Engineer: The binder covers a mostly helical patch of beta-phosphoglucomutase from Breznakia, where hydrophobic side chains lie among charged ones.

The target sequence is: MAIIFDFNGTMFDDAKYHDFAWKKISTELRGYPLSEDELKQHIHGKTNEKIISYLIDTDFETNKIISLKKEQLYRELVKKEEAGELVDGLREFLDYLKEQNIPITIASASIKENIDFFYSFFNLETWFKKEDIVFDDGTHKNKITMFKKAADHMGVNIKDCIVFEDSISGIKYAKEAGCTQIIGIHKTLSISDAVLTIRDFKDQRIYTLIKEENTI

The starting 63-residue minibinder is: MKNLTRKEFLKLLKYVKKNFGLPNKIVRFILDWFAEGDEPFKKLTEWIIAEFKRKGIDYKKYL

What meets that patch?

Analyst: The binder's second and third helices. Its Ile26, Phe29, Ile30, Trp33, Leu44 and Trp47 gather around the target helix carrying Glu61, Thr62, Ile65, Leu68, Lys69 and Gln72. All structures and outcomes here are computed, not measured. Each mutant is compared with the best design so far, the parent sequence.

Engineer: What happens with the binder's glutamate 36 to leucine?

Analyst: Predicted binding is unchanged, so the parent sequence stays. Glu36 forms a salt bridge with target Lys69 and a hydrogen bond to Gln72, while leucine makes no lasting contact. Removing a charge near target Glu76 may offset those losses.

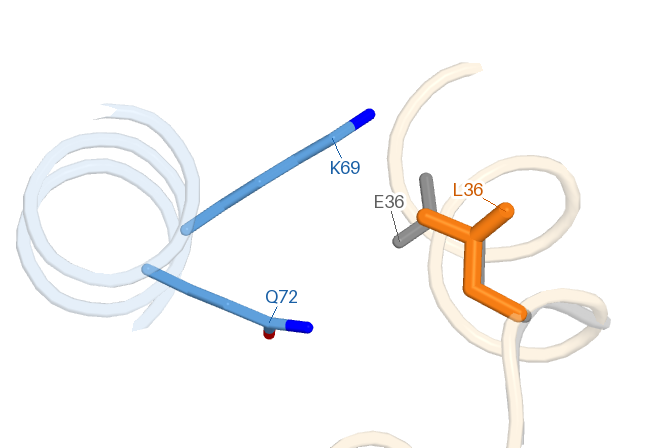
Glutamate 36 to leucine beside target Lys69 and Gln72, with the old side chain gray, the new one orange and target residues blue. The close-ups each come from a single predicted structure, whose polar contacts are dashed; a bond that most other predictions lack is treated as absent in the text.

Engineer: And leucine 44 to tyrosine?

Analyst: The modelled interface deteriorates sharply. Both side chains touch target Ile65, but the binder's Phe20, Leu22 and Pro23 now reach target Phe60. The larger ring may shift the binder's seating, though the contacts alone don't explain the loss.

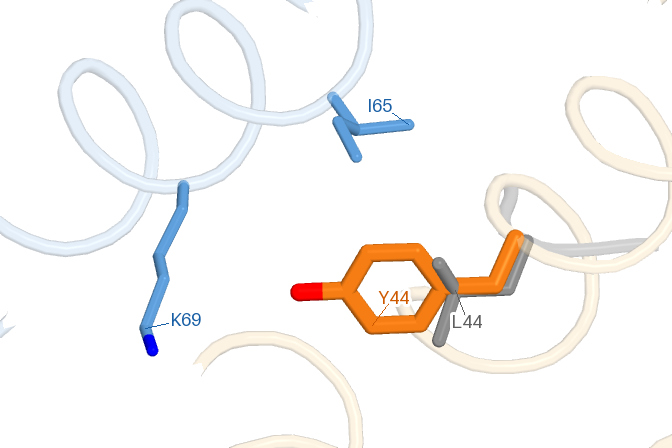
Leucine 44 to tyrosine, with target Ile65 and Lys69.

Engineer: What about alanine 50 to phenylalanine?

Analyst: Predicted binding is essentially the same. Alanine has no stable target contact, and the ring rests against target Glu61. A charged neighbor probably offers it little, and the change is not kept.

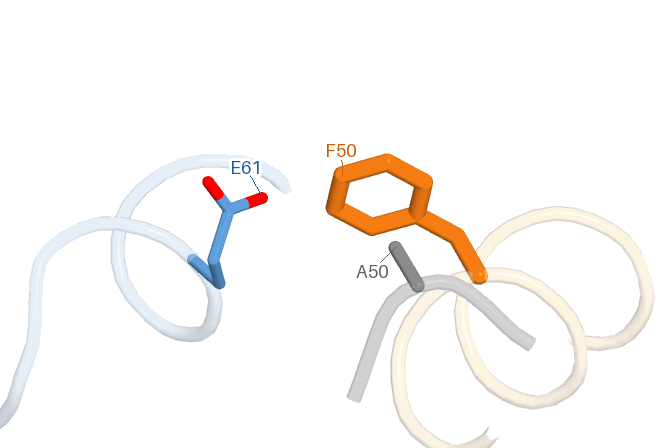
Alanine 50 to phenylalanine, with target Glu61.

Engineer: Phenylalanine 29 to glutamate, together with alanine 50 to proline?

Analyst: This mutant is predicted to bind far more weakly, with no reliable placement. Phe29 normally nestles among target Ile25, Glu28, Leu29, Ile66 and Lys69. Glutamate would put a charge in that largely greasy site, and proline could break the third helix. Either could be responsible.

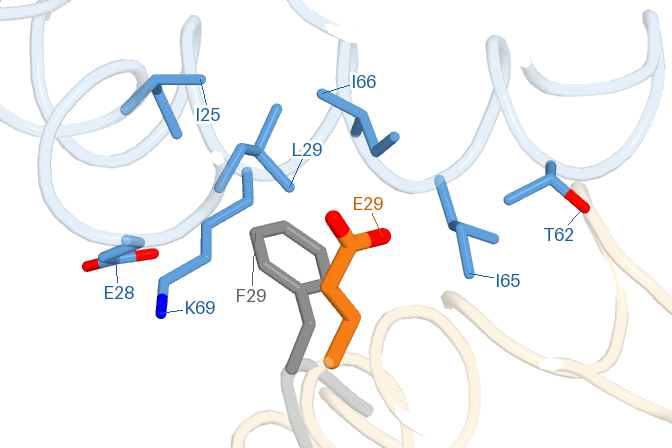
Phenylalanine 29 to glutamate, overlaid on the parent's pose, with target Ile25, Leu29, Ile66 and Lys69.

Engineer: How about leucine 22 to glutamate with isoleucine 26 to leucine?

Analyst: Predicted binding is greatly reduced, and the binder's position becomes uncertain. In the parent sequence, Leu22 grazes target Thr62 from a loop, while Ile26 lies against Ile56 and Thr62. The new charge or the altered branching might spoil that fit.

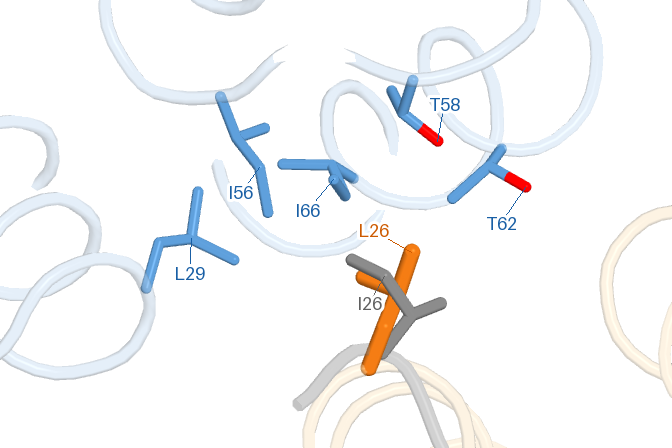
Isoleucine 26 to leucine, with target residues including Ile56 and Thr62.

Engineer: Phenylalanine 29 to arginine, plus tryptophan 47 to methionine?

Analyst: The modelled interface deteriorates severely, leaving no trustworthy pose. Position 29 again trades its ring for a charge. Trp47 covers target Glu61 and Ile65 and hydrogen-bonds to the Glu61 backbone, a bond methionine's side chain cannot donate. Their effects can't be separated.

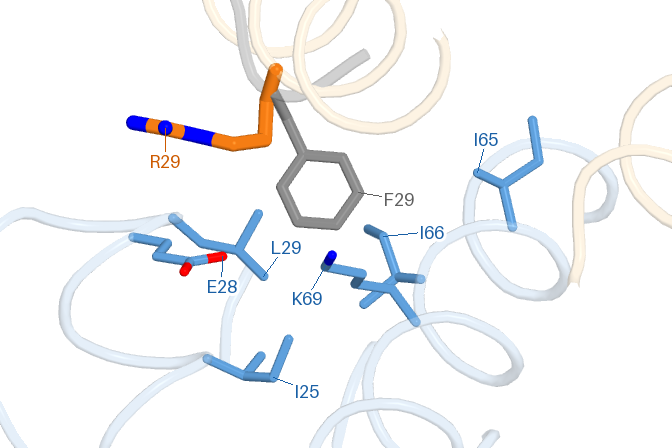
Phenylalanine 29 to arginine, with target Ile25, Glu28, Leu29, Ile65, Ile66 and Lys69.

Engineer: What does lysine 43 to leucine do?

Analyst: It leaves predicted binding about level. A salt bridge to target Glu113 gives way to contact with Gln72. The binder's Glu39 gains a salt bridge to target Arg75, but its Glu36 loses the Gln72 hydrogen bond, and Glu36 and Glu46 approach target acids. These may cancel, and the parent sequence stands.

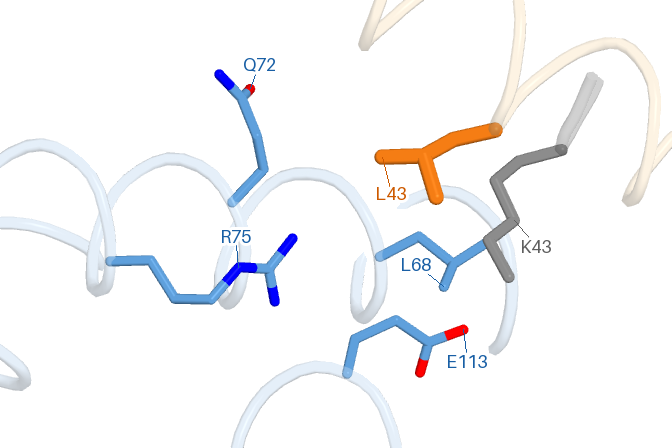
Lysine 43 to leucine, with target Leu68, Gln72, Arg75 and Glu113.

Engineer: And leucine 44 to proline?

Analyst: Predicted binding is drastically reduced. Leucine sits against target Ile65, whereas the mutant has no dependable pose. Proline lacks the backbone hydrogen a helix needs, so it probably distorts the third helix.

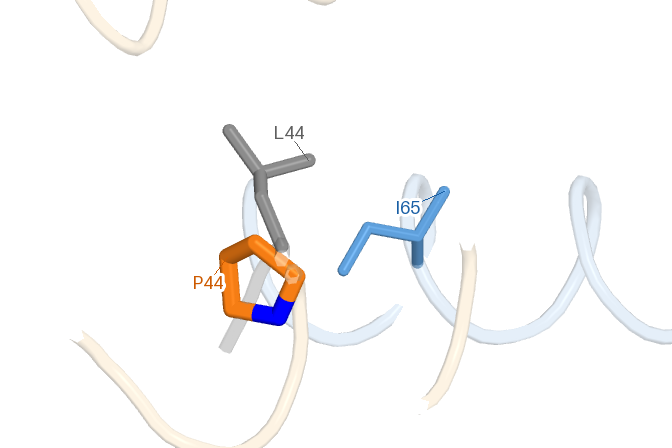
Leucine 44 to proline, with target Ile65.

Engineer: Tryptophan 47 to methionine with arginine 54 to lysine?

Analyst: The pair is predicted to bind much more weakly, with no well-defined placement. Arg54 only brushes target Glu61, and lysine keeps its charge. Losing Trp47's broad ring and hydrogen bond is the likelier cause, although that change is never seen alone.

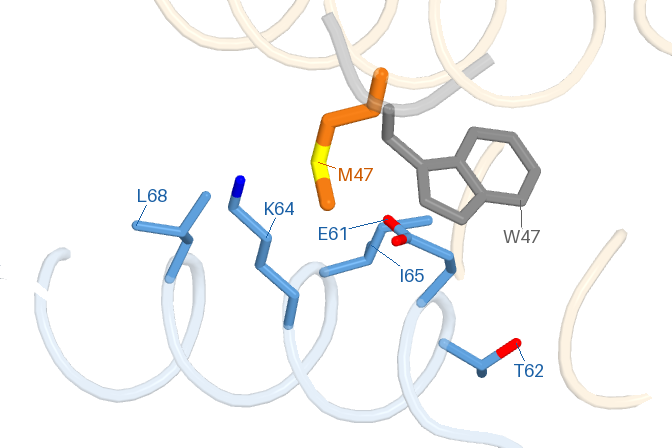
Tryptophan 47 to methionine, with target Glu61, Thr62, Lys64, Ile65 and Leu68.

Engineer: What about tryptophan 33 to phenylalanine?

Analyst: The modelled interface deteriorates. Trp33 spans target Ile65, Leu68, Lys69 and Gln72, hydrogen-bonding to the last. Phenylalanine retains only Ile65 and Lys69, and the binder's Ile30 loses Ile65. The smaller ring seems unable to fill the site.

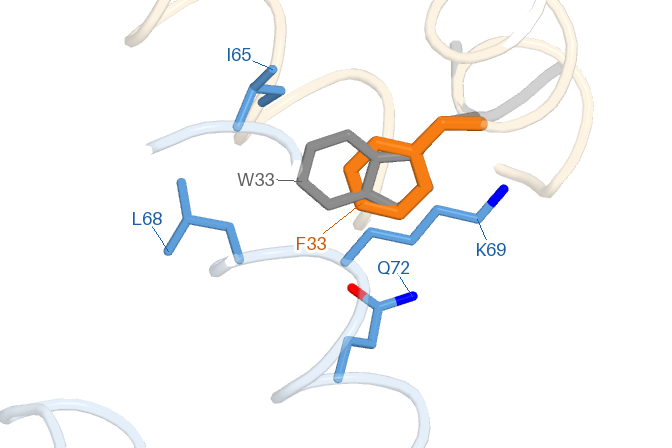
Tryptophan 33 to phenylalanine, with target Ile65, Leu68, Lys69 and Gln72.

Engineer: Glutamate 51 to leucine?

Analyst: Predicted binding is improved, and this mutant becomes the parent sequence. Glu51 sits near target Asp59 and Glu61, both negative like itself. Leucine still touches Glu61, presumably without the repulsion. The binder's Trp47 now hydrogen-bonds to Glu61 itself, Phe29 reaches Ile65 and Arg54 meets Phe60, while Lys25 and Ile26 leave Ile56 and Trp33 leaves Ile65.

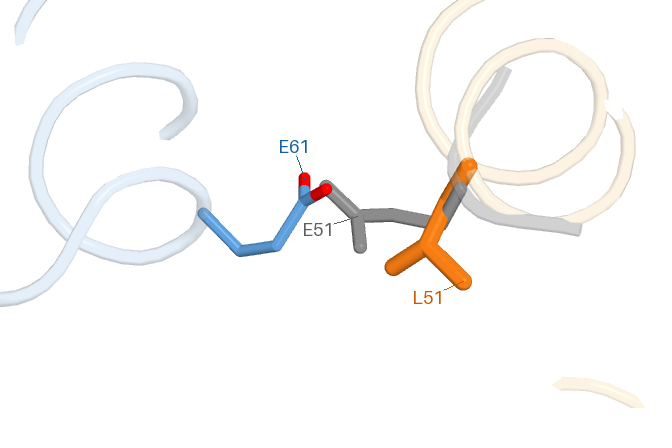
Glutamate 51 to leucine beside target Glu61, with the old binder overlaid on the new pose.

Engineer: Lysine 14 to aspartate, along with lysine 43 to isoleucine?

Analyst: The modelled interface improves, and both changes join Leu51 in the parent sequence. Position 14, in the first helix, has no persistent target contact either way. Lys43 by now sits near the positive target Arg75. Isoleucine removes that charge and lies against Leu68 and Gln72, while the binder's Glu39 pairs with Arg75 and its Trp33 loses some Gln72 contact. Position 43 is the plausible driver, but it isn't isolated, and leucine there was neutral in the earlier parent.

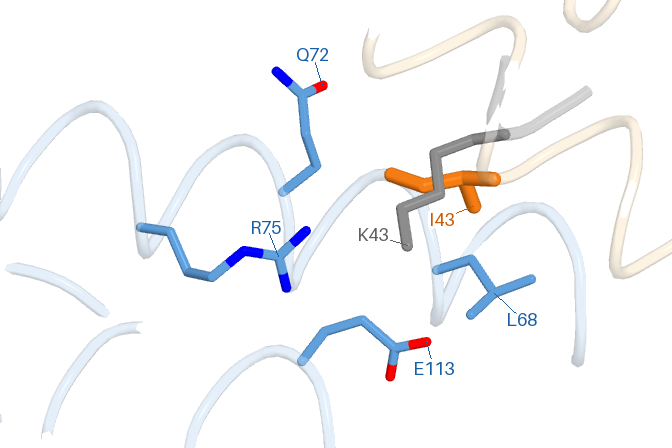
Lysine 43 to isoleucine, with target Leu68, Gln72, Arg75 and Glu113.

Engineer: Lysine 25 to arginine with leucine 44 to proline?

Analyst: Predicted binding is reduced steeply, and no convincing pose remains. In the parent sequence, Lys25 hydrogen-bonds to the backbone of target Leu29, and Leu44 only skims Ile65. Proline was already damaging alone, probably through the helix, so this says little about arginine.

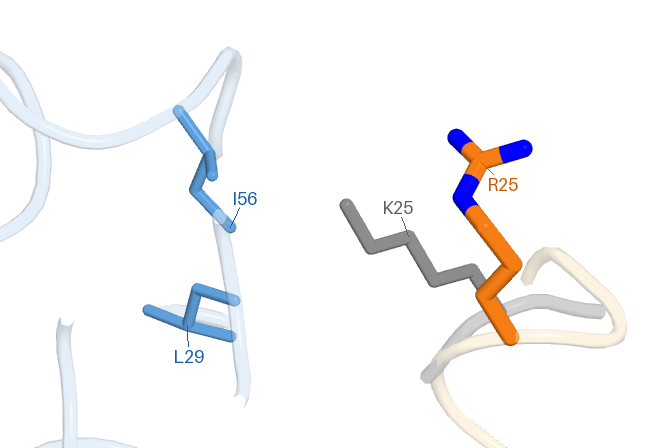
Lysine 25 to arginine, overlaid on the parent's pose, with target Leu29 and Ile56.

Engineer: Asparagine 3 to lysine and tryptophan 33 to tyrosine?

Analyst: This mutant is predicted to bind more weakly. Loop position 3 holds no target contact before or after. Tyr33 keeps target Lys69 and the Gln72 hydrogen bond but misses Leu68. The binder's Phe29 and Ile30 lose Ile65, though Leu44 gains it. Taken with the phenylalanine result, this suggests that a hydrogen bond cannot replace tryptophan's breadth.

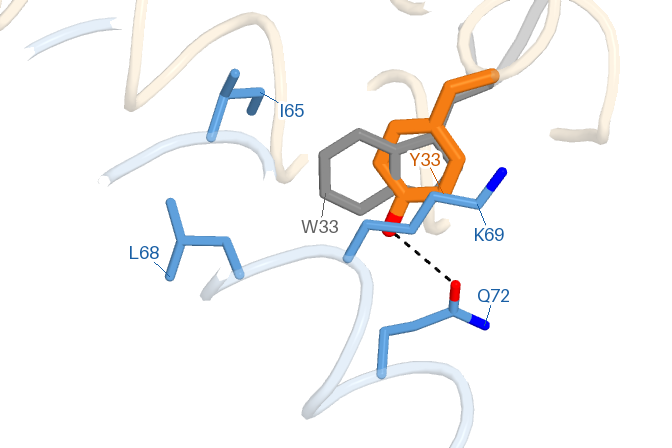
Tryptophan 33 to tyrosine, with target Ile65, Leu68, Lys69 and Gln72.

Engineer: Isoleucine 26 to valine with glutamate 39 to lysine?

Analyst: Predicted binding is reduced. Ile26 rests on target Thr62, whereas the shorter valine only skims Ile56, Thr62 and Ile65. Lys39 forfeits the Arg75 salt bridge and just brushes Gln72. Neighboring contacts rearrange, and the binder's Lys25 loses its hydrogen bond. Looser packing and the reversed charge could both contribute.

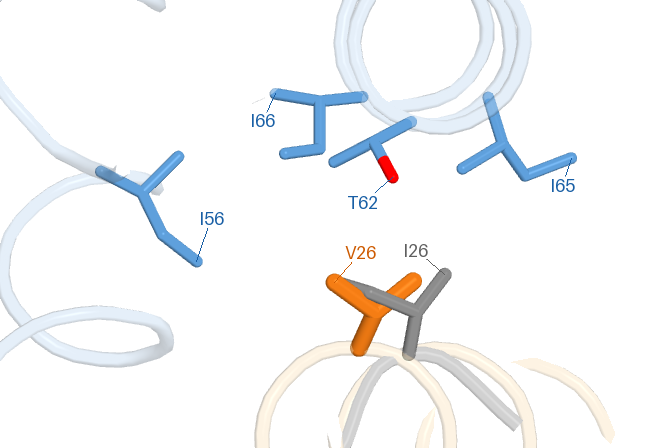
Isoleucine 26 to valine, with target Ile56, Thr62, Ile65 and Ile66.

Engineer: Which design is best overall?

Analyst: The one carrying lysine 14 to aspartate, lysine 43 to isoleucine and glutamate 51 to leucine. Its interface is confidently modelled, and it is predicted to bind far more tightly than the start.

Its sequence is: MKNLTRKEFLKLLDYVKKNFGLPNKIVRFILDWFAEGDEPFKILTEWIIALFKRKGIDYKKYL

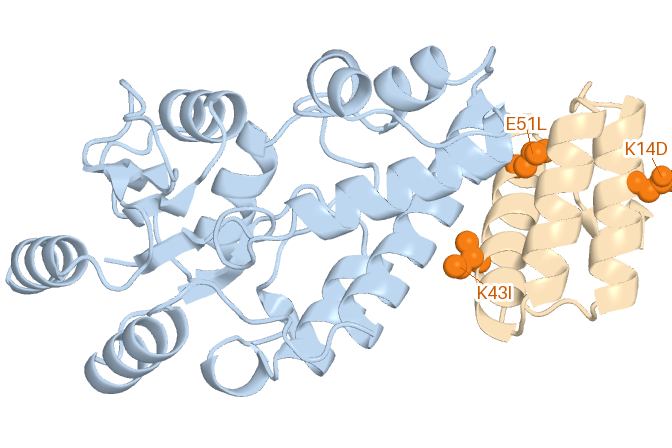
The final complex, with the target pale blue, the binder pale orange and side chains that differ from the start as orange spheres.

Engineer: So what does this target want from a binder?

Analyst: The predictions favor a hydrophobic core around target Ile65, with Phe29, Ile30, Trp33 and Trp47, flanked by Ile26 at Thr62. Tryptophan at 33 has direct support, while the evidence for 26, 29 and 47 comes from paired changes, and 30 is never varied. At the edges, they favor uncharged leucine at 51 beside the target's acids and, less certainly, isoleucine at 43 against Leu68 and glutamate at 39 facing Arg75. They argue against smaller rings at 33, tyrosine or proline at 44, a negative charge at 51 and, probably, any charge at 29.